Minibinder design against a Comamonadaceae transcriptional regulator

The target was a transcriptional regulator from Comamonadaceae, or possibly one domain of it.

Target sequence: MLTVIESPEFQVSAASIWSEQDRWALIDWLSCHPDAGDLIPHSKGLRKLRWAAKGQGKRGGARVIYYVRNARGELVLITAYAKGRIENIPAHLLRALAEKYDV

Starting binder sequence: SKEDKELAKKEKNKFADELSKSKDKQGVLKKFFAVIDTLSDDTLEYLLEDVSESLDTAPKDQKDTIIAGALRITYKLSQ

Modelled complex:
């Protein structure tokens, strides 16, 4: 079980996707399954996890971007987004986020 | 479309130029947010790519502002 750190960007994006209860469930689950997400190529080790957006209808899942085991051994939640128009966050942006959050 | 790509490039260049010239990064960012709210999803998809790509060469003191702009586009596209 890893300590989970929420970035400010994740807190804002997650609030629009999940209830507080669903957000806590995601965090609890991911803390015990840190390697569940797929590695994102060219992102300096970021992972992408698909997660159901309960209570938001059948629009498809959300995606969680996170880093496993920073310098302090923590899991860092970087951002999240609903599937919508976005298939993938650009690698340029993911690398900049990883640098900003000491991952 | 070709028109969406051209508009996206124009808006990214405008944002970058204003950032380079302004002491008020928050004001520039708020102006950019207002522009994002007026753009089509097709234009926003190209804009996200262009703004994100600019991060590779952006000055350190501009990166947080550019990241905030890019994340706002991401938010609009996930609505």
């Amino acid at each position: 079980m890893l300590t989970v750190i929420e970035s400010p960007e994740f807190q804002v994006s997650a609030a629009s996707i999940w209830s507080e209860q669903d957000r806590w469930a995601l965090i609890d689950w991911l803390s015990c399954h840190p390697d569940a997400g797929d590695l994102i190529p060219h992102s300096k080790g970021l992972r992408k996890l698909r997660w159901a957006a309960k209570g938001q209808g059948k629009r498809g899942g959300a995606r969680v971007i996170y880093y496993v085991r920073n310098a302090r051994g923590e899991l860092v939640l970087i951002t999240a987004y609903a599937k919508g128009r976005i298939e993938n966050i650009p690698a340029h942006l993911l690398r900049a986020l990883a640098e900003k959050y000491d991952v | 479309s070709k028109e969406d790509k051209e508009l996206a490039k124009k808006e990214k260049n405008k944002f970058a130029d204003e950032l380079s010239k302004s002491k008020d990064k928050q004001g520039v960012l708020k102006k950019f947010f207002a522009v994002i709210d007026t753009l089509s999803d097709d234009t926003l998809e190209y804009l996200l790519e262009d703004v994100s790509e600019s991060l590779d060469t952006a000055p350190k003191d501009q990166k947080d502002t550019i990241i905030a702009g890019a994340l706002r586009i991401t938010y609009k596209l996930s609505q």

All structures were computed, and each mutation's effect was inferred from the predicted interface rather than measured.

Round 1 tested E53K, which was predicted to leave binding about the same as in the starting design, the first reference. E53, in the binder's third helix, lay against the target's H92, and lysine did likewise. Elsewhere, binder S78 gained a hydrogen bond to the backbone of target A82. Since reversing the charge mattered so little, the contact with H92 probably relied on the hydrocarbon stem that glutamate and lysine share. The mutation was not kept.

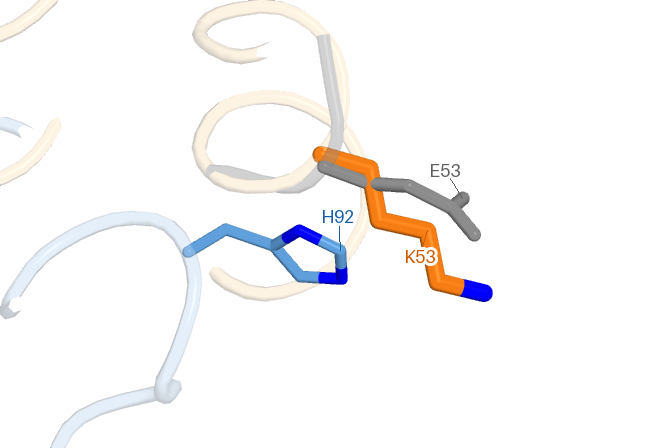
E53K beside target H92, with the old side chain in gray, the new one in orange and the target residue in blue. In every panel, a dashed line is a polar contact in that particular model; the description keeps to bonds found in a majority of the models.

In round 2, T65V made no appreciable difference to predicted binding. Position 65 lay in the binder's fourth helix, and neither threonine nor valine had a consistent contact with the target there. The swap replaced a hydroxyl with a methyl group while preserving the side chain's shape, a small change with no partner across the interface to respond to it. The reference stayed as it was.

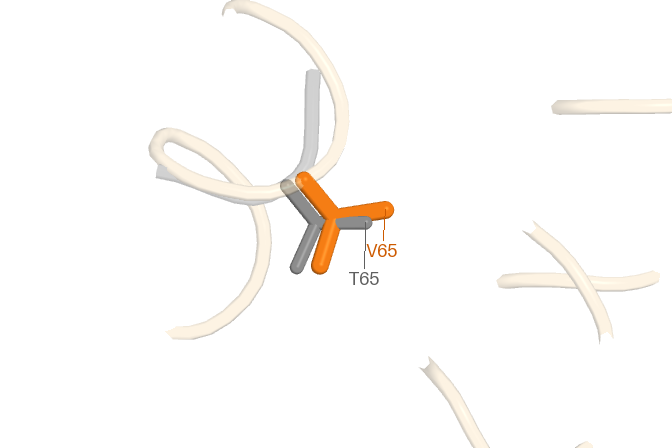
T65V, with no target residue near enough to be drawn.

S52W, in round 3, was predicted to weaken binding greatly. The small serine in the binder's third helix had sat against the target's P90 and L93, where a loop led into a helix. With tryptophan, the binder could no longer be placed on the target with confidence, so there were no reliable new contacts to compare. The likely explanation was a lack of room: a hydrophobic neighborhood can still reject a large aromatic ring if the two backbones lie close together. Serine was retained.

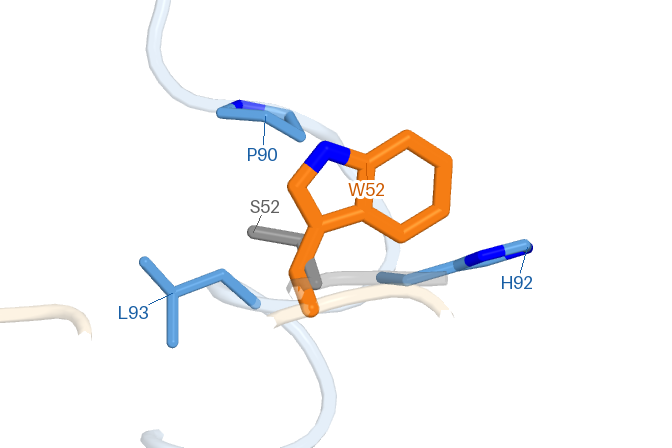
S52W with target P90, H92 and L93.

Round 4 brought D56E, and predicted binding was essentially unchanged. D56, in the binder's third helix, rested on target H92, hydrogen bonded to it and formed a salt bridge with target R95. Glutamate reproduced all of this. Its extra methylene was apparently easy to accommodate, perhaps because the long arginine side chain could adjust to meet the carboxylate. With nothing gained, the reference kept aspartate.

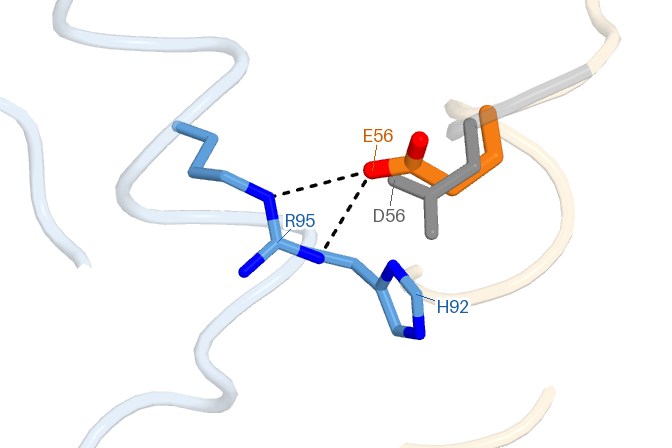
D56E with target H92 and R95.

In round 5, E53I had little or no effect on predicted binding. Isoleucine leaned on the target's H92 just as glutamate had, and picked up no other partner. An acidic, a basic and a hydrophobic side chain had now performed alike here, which suggested that H92 was served by some nonpolar surface and that a more hydrophobic residue had nothing further to bury. E53 stayed.

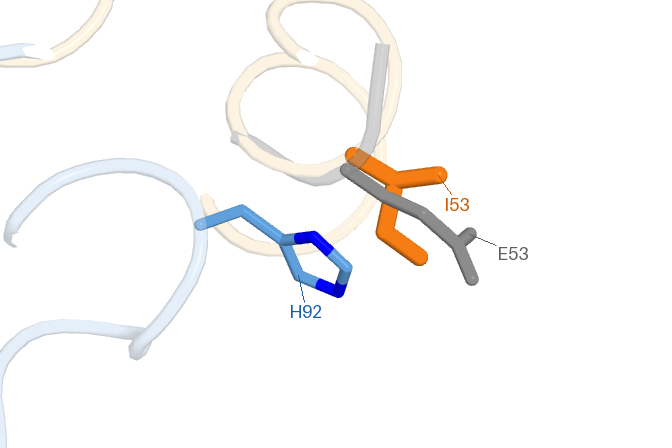
E53I beside target H92.

Round 6 introduced L55D, for which much weaker binding was predicted. L55, in the binder's third helix, had covered L93 and A96, a nonpolar patch on one face of a target helix. The aspartate variant yielded no trustworthy arrangement of the complex. Aspartate is shorter than leucine and costly to strip of water, so it probably both removed hydrophobic packing and put a charge where nothing could compensate for it. The mutation was discarded.

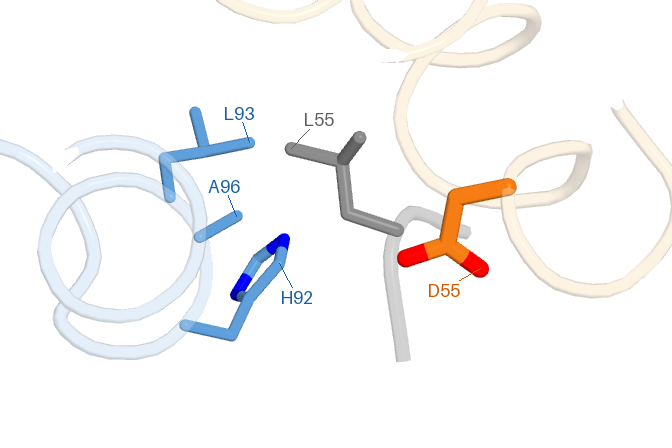
L55D with target H92, L93 and A96.

T74I followed in round 7 and was predicted to strengthen binding greatly. In the binder's fourth helix, threonine had touched only the target's I86. Isoleucine kept that contact and also reached Y81, on a target strand, and I89, in the same loop as I86. Replacing a hydroxyl with a larger hydrocarbon branch plausibly filled this hydrophobic pocket and avoided burying a polar group.

The surrounding contacts shifted too. Binder I67 came against target K100, and binder Y75 settled on target V12 and S13, while binder L77 lost its packing and its backbone hydrogen bond with target R85. The benefit may therefore have come partly from a reseating of the whole helix. The T74I design became the reference.

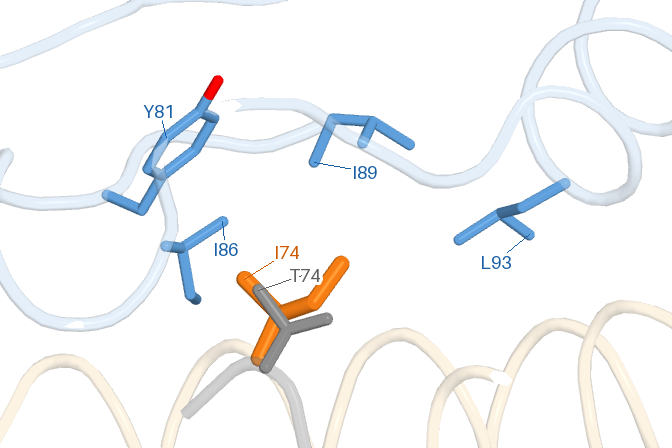
T74I with target Y81, I86, I89 and L93.

Round 8 tried I74M, which was predicted to weaken binding relative to the new reference. Methionine met the same target residues as isoleucine, namely Y81, I86 and I89, so the identity of the partners did not account for the loss. An unbranched, flexible side chain may have filled the pocket less snugly or given up more freedom on entering it. Isoleucine was kept.

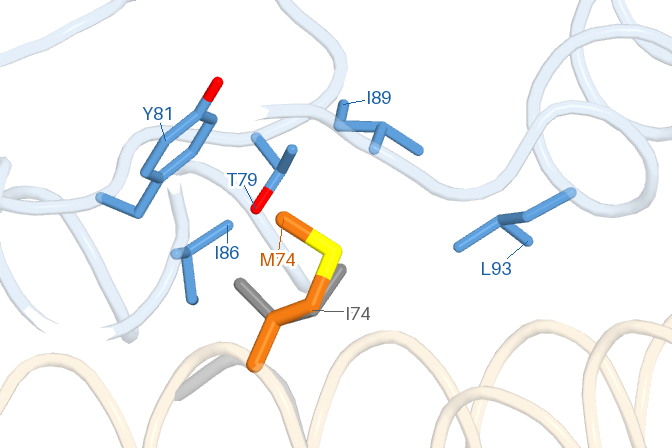
I74M with target T79, Y81, I86, I89 and L93.

In round 9, the binder mutation K9E was predicted to weaken binding sharply. This position in the first helix had no lasting contact with the target as either lysine or glutamate. The only recognizable loss was at a distance, between binder I67 and target K100, and it hardly explained so large an effect. The charge reversal might have disturbed the binder's own helices, but that remained conjecture. K9 was left in place.

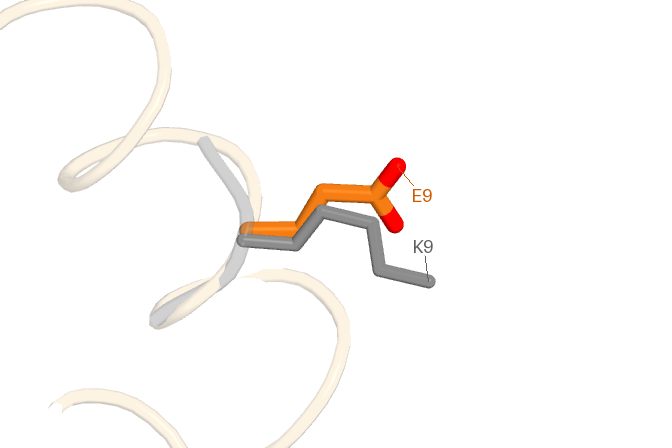
Binder K9E, with no target residue within drawing range.

K2E, in round 10, was predicted to strengthen binding. Neither the old nor the new residue engaged the target from this position at the start of the binder's first helix, so contacts offered no explanation. Acidic side chains generally suit the first turn of a helix, where they complement its dipole, and an indirect effect on the binder's fold was one possibility. The design carrying both K2E and T74I became the reference.

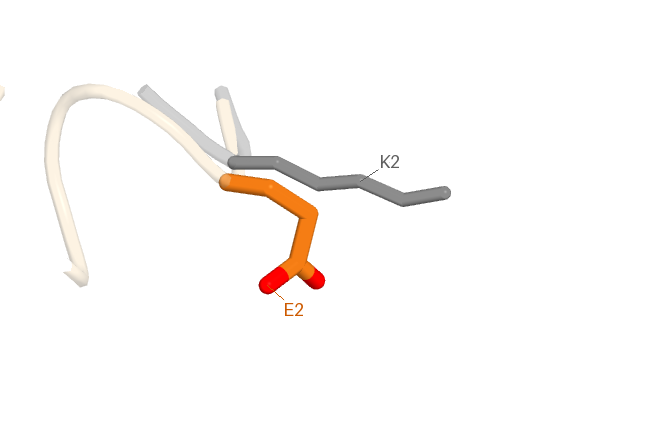
K2E, with no target residue close enough to show.

Round 11 tested E49Y, and the prediction was for far weaker binding. E49, in the binder's third helix, had only grazed the target's P90 and H92, and tyrosine brushed H92 alone. Binder E45 gained packing against target R85, but binder I67 lost its contact with target L93. The bulky ring thus found no real partner and may have nudged the binder off the hydrophobic patch around L93. The mutation was rejected.

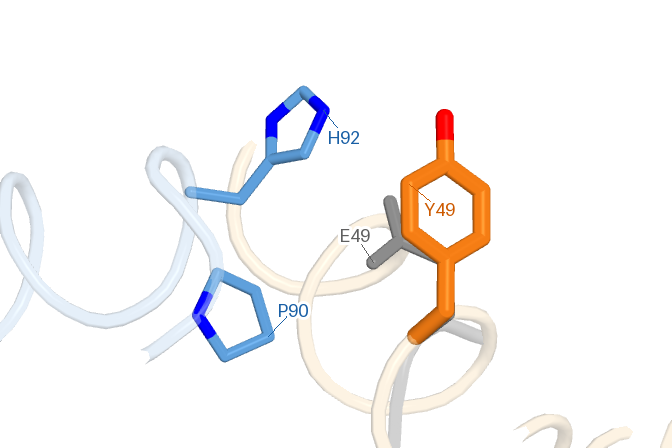
E49Y with target P90 and H92.

In round 12, Y75T left predicted binding roughly level with the reference. Y75, in the binder's fourth helix, lay on V12 and S13 of a target helix. Threonine maintained those contacts and added a hydrogen bond to the target's E9. Binder R72 also formed a salt bridge with that glutamate, while binder I67 parted from target K100. An aromatic ring was evidently not essential here, and the new polar contacts may have offset the smaller packing surface. The reference kept tyrosine.

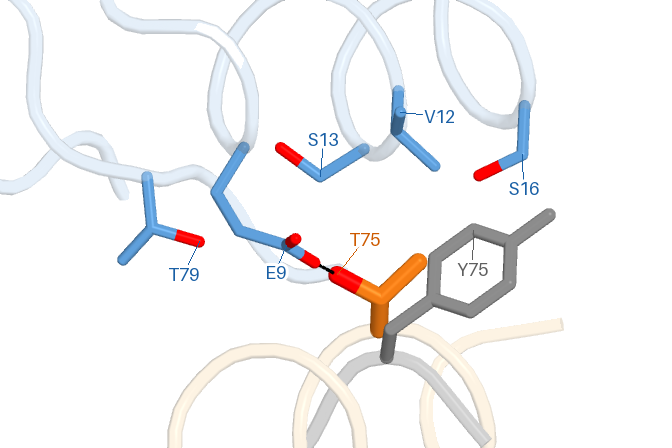
Y75T with target E9, V12, S13, S16 and T79.

Weaker binding was predicted for D64E, the mutation in round 13. D64, in the binder's fourth helix, had formed a salt bridge with the target's K100. Glutamate still touched the lysine but no longer made the bridge, probably because its added length carried the carboxylate out of position. The same substitution had been harmless at position 56, where the salt bridge survived, so preserving charge was not enough by itself. D64 was retained.

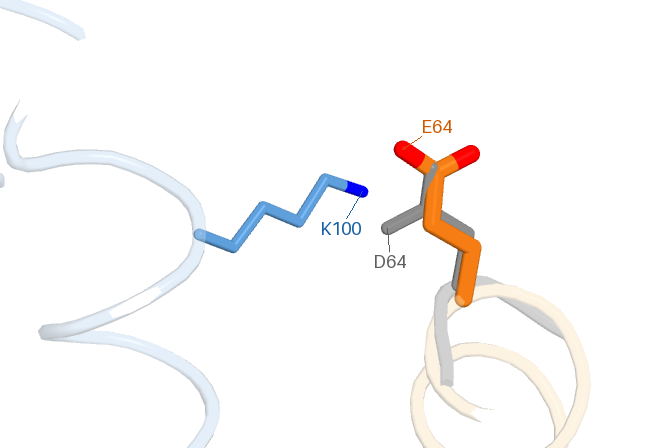
D64E beside target K100.

Round 14 made the mutation L71M, which was expected to weaken binding. In the reference, L71 of the binder's fourth helix lay against target E9 and T79, and methionine did too. The differences appeared along the rest of the helix. Binder L77 recovered its backbone hydrogen bond with target R85 and binder S78 touched target A82, but binder I67 left target K100 and binder Y75 left target V12 and S13. This largely undid the rearrangement seen with T74I, suggesting that leucine's shape helped to seat the helix. Leucine stayed.

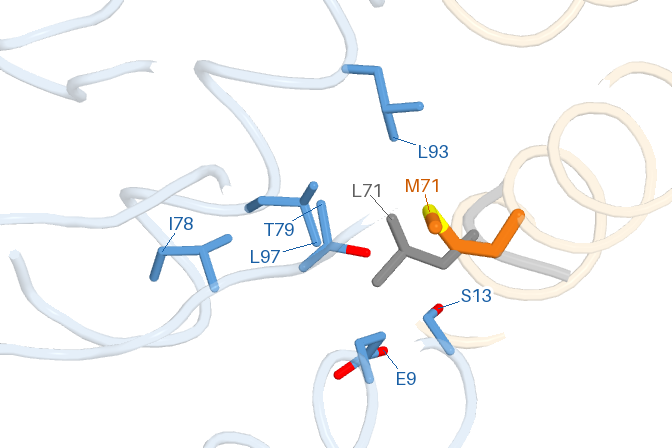
L71M with target E9, S13, I78, T79, L93 and L97.

In round 15, I74L was predicted to weaken binding. Leucine reached the target's Y81, I86 and I89 as isoleucine had, while binder Y75 gained a contact with target S16 and binder I67 lost one with target L93. Leucine and isoleucine have the same atoms but branch at different points. Taken with the threonine and methionine variants, this suggested that the pocket preferred a side chain that was both fully hydrophobic and branched next to the backbone. I74 remained in the reference.

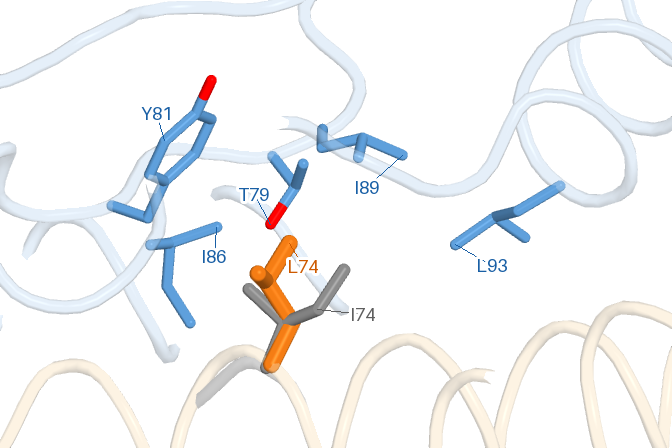
I74L with target T79, Y81, I86, I89 and L93.

I67T, in round 16, lowered the predicted binding strength. From the binder's fourth helix, I67 had stretched across L93, A96 and K100 of the target. Threonine gave these up and touched only L97. Binder D64 gained packing on target K100 and binder L71 on target L97, which was evidently too little to compensate. As at position 74, the smaller and more polar threonine seemed to cover a nonpolar surface less well than isoleucine. The mutation was dropped.

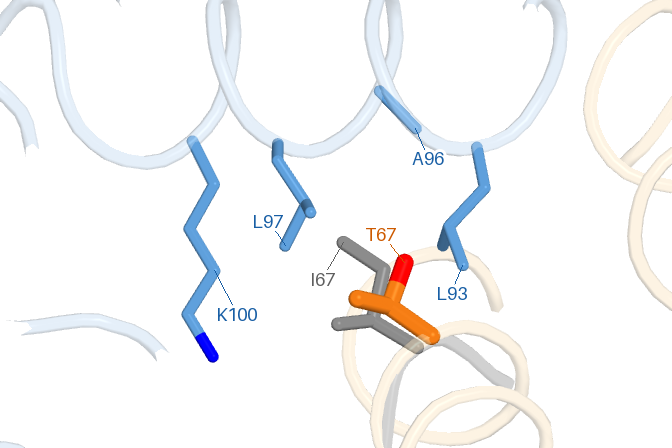
I67T with target L93, A96, L97 and K100.

Round 17 tested Y75W, which was predicted to weaken binding substantially. Tryptophan stayed against the target's S13 and made a hydrogen bond to S16, but lost the contact that tyrosine had with V12. Both tyrosine and the much smaller threonine had reached that valine, so the broader double ring may have been unable to settle into the same place. The new hydrogen bond did not make up the difference, and Y75 was kept.

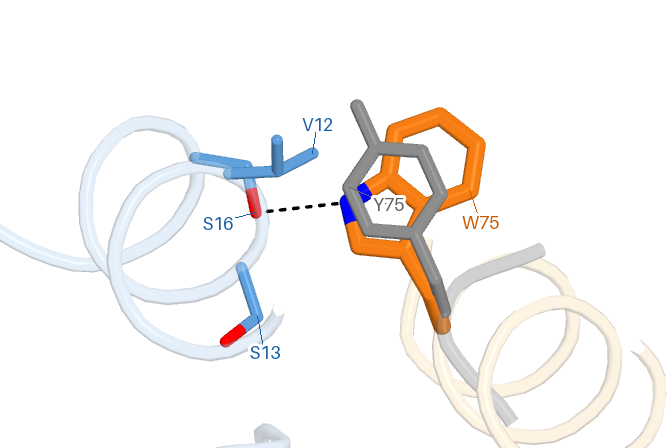
Y75W with target V12, S13 and S16.

In round 18, E53N was predicted to weaken binding. Asparagine still lay against the target's H92 and even added a hydrogen bond to it, so the contacts alone did not explain the result. It has less hydrocarbon than glutamate, lysine or isoleucine and is less suited to a helix, and either property might have contributed. The comparison was imperfect, since lysine and isoleucine had been tested on the starting design. Glutamate was retained.

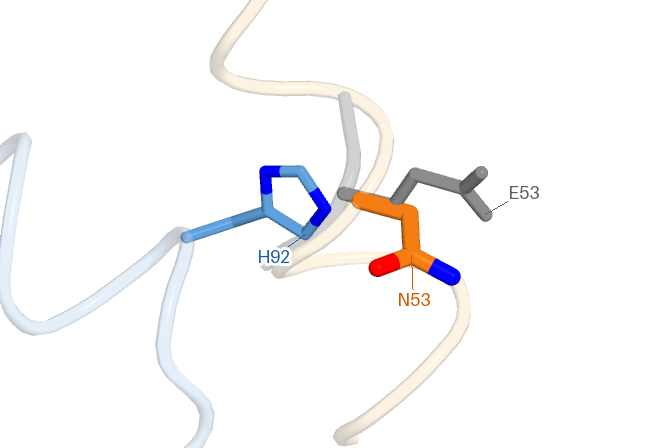
E53N beside target H92.

Round 19 introduced D17S, and predicted binding became weaker. Position 17, in the binder's first helix, made no persistent contact with the target before or after, leaving the cause unclear. Removing the charge may have affected interactions within the binder. The reference was unchanged.

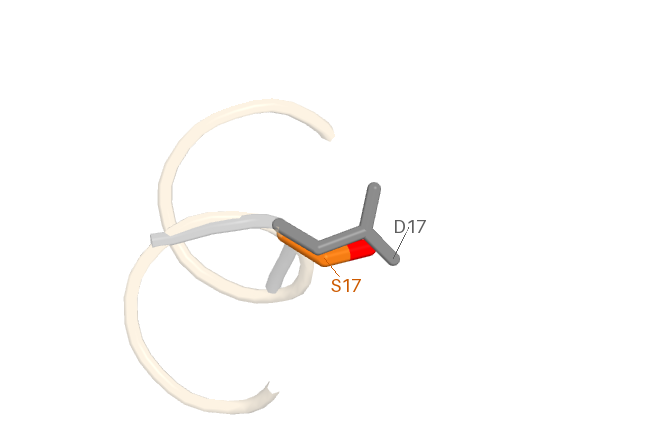
D17S, with no target residue near enough to appear.

The best design overall was the reference set in round 10, which differed from the start by K2E and T74I. It had a confidently modelled interface and was predicted to bind much more strongly than the starting design.

Final binder sequence: SEEDKELAKKEKNKFADELSKSKDKQGVLKKFFAVIDTLSDDTLEYLLEDVSESLDTAPKDQKDTIIAGALRIIYKLSQ

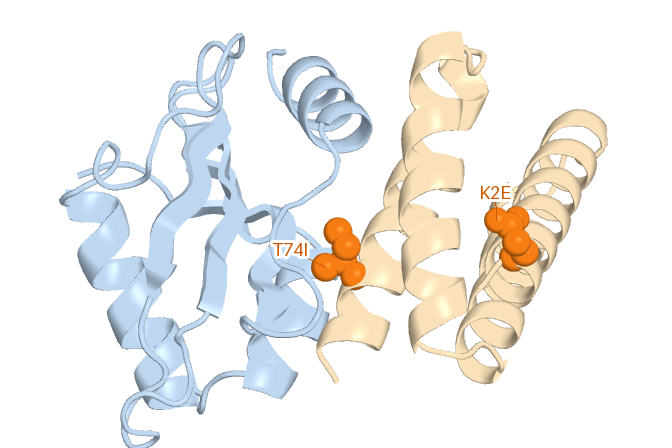
The final complex, with the target in pale blue, the binder in pale orange and the side chains that differ from the start as orange spheres.

For this target, the predictions favored closely fitted hydrophobic side chains on the binder's third and fourth helices. Isoleucine at 74 suited the pocket formed by target Y81, I86 and I89 better than threonine, methionine or leucine. Binder L55 and I67 covered the target patch around L93 and A96, and leucine was preferred to methionine at 71, against target E9 and T79. Position 52 favored small serine over tryptophan beside target P90, and position 75 accepted tyrosine or threonine, both of which reached target V12.

Around this core, the modelled interface paired binder charges with opposite ones on the target. Aspartate was preferred at 64 for target K100, and either acid served at 56 for target H92 and R95. Binder D41, D42 and E45 formed salt bridges with target R85, and binder K63 with target E99, although these positions were never varied. Position 53 tolerated glutamate, lysine or isoleucine against target H92.

The predictions argued against bulky rings at binder positions 49 and 52, tryptophan at 75, short polar or charged residues at 55 and 67, and asparagine at 53. An added hydrogen bond was no guarantee of stronger predicted binding. Away from the interface, they favored E2, K9 and D17 in the binder, for reasons the contacts did not reveal.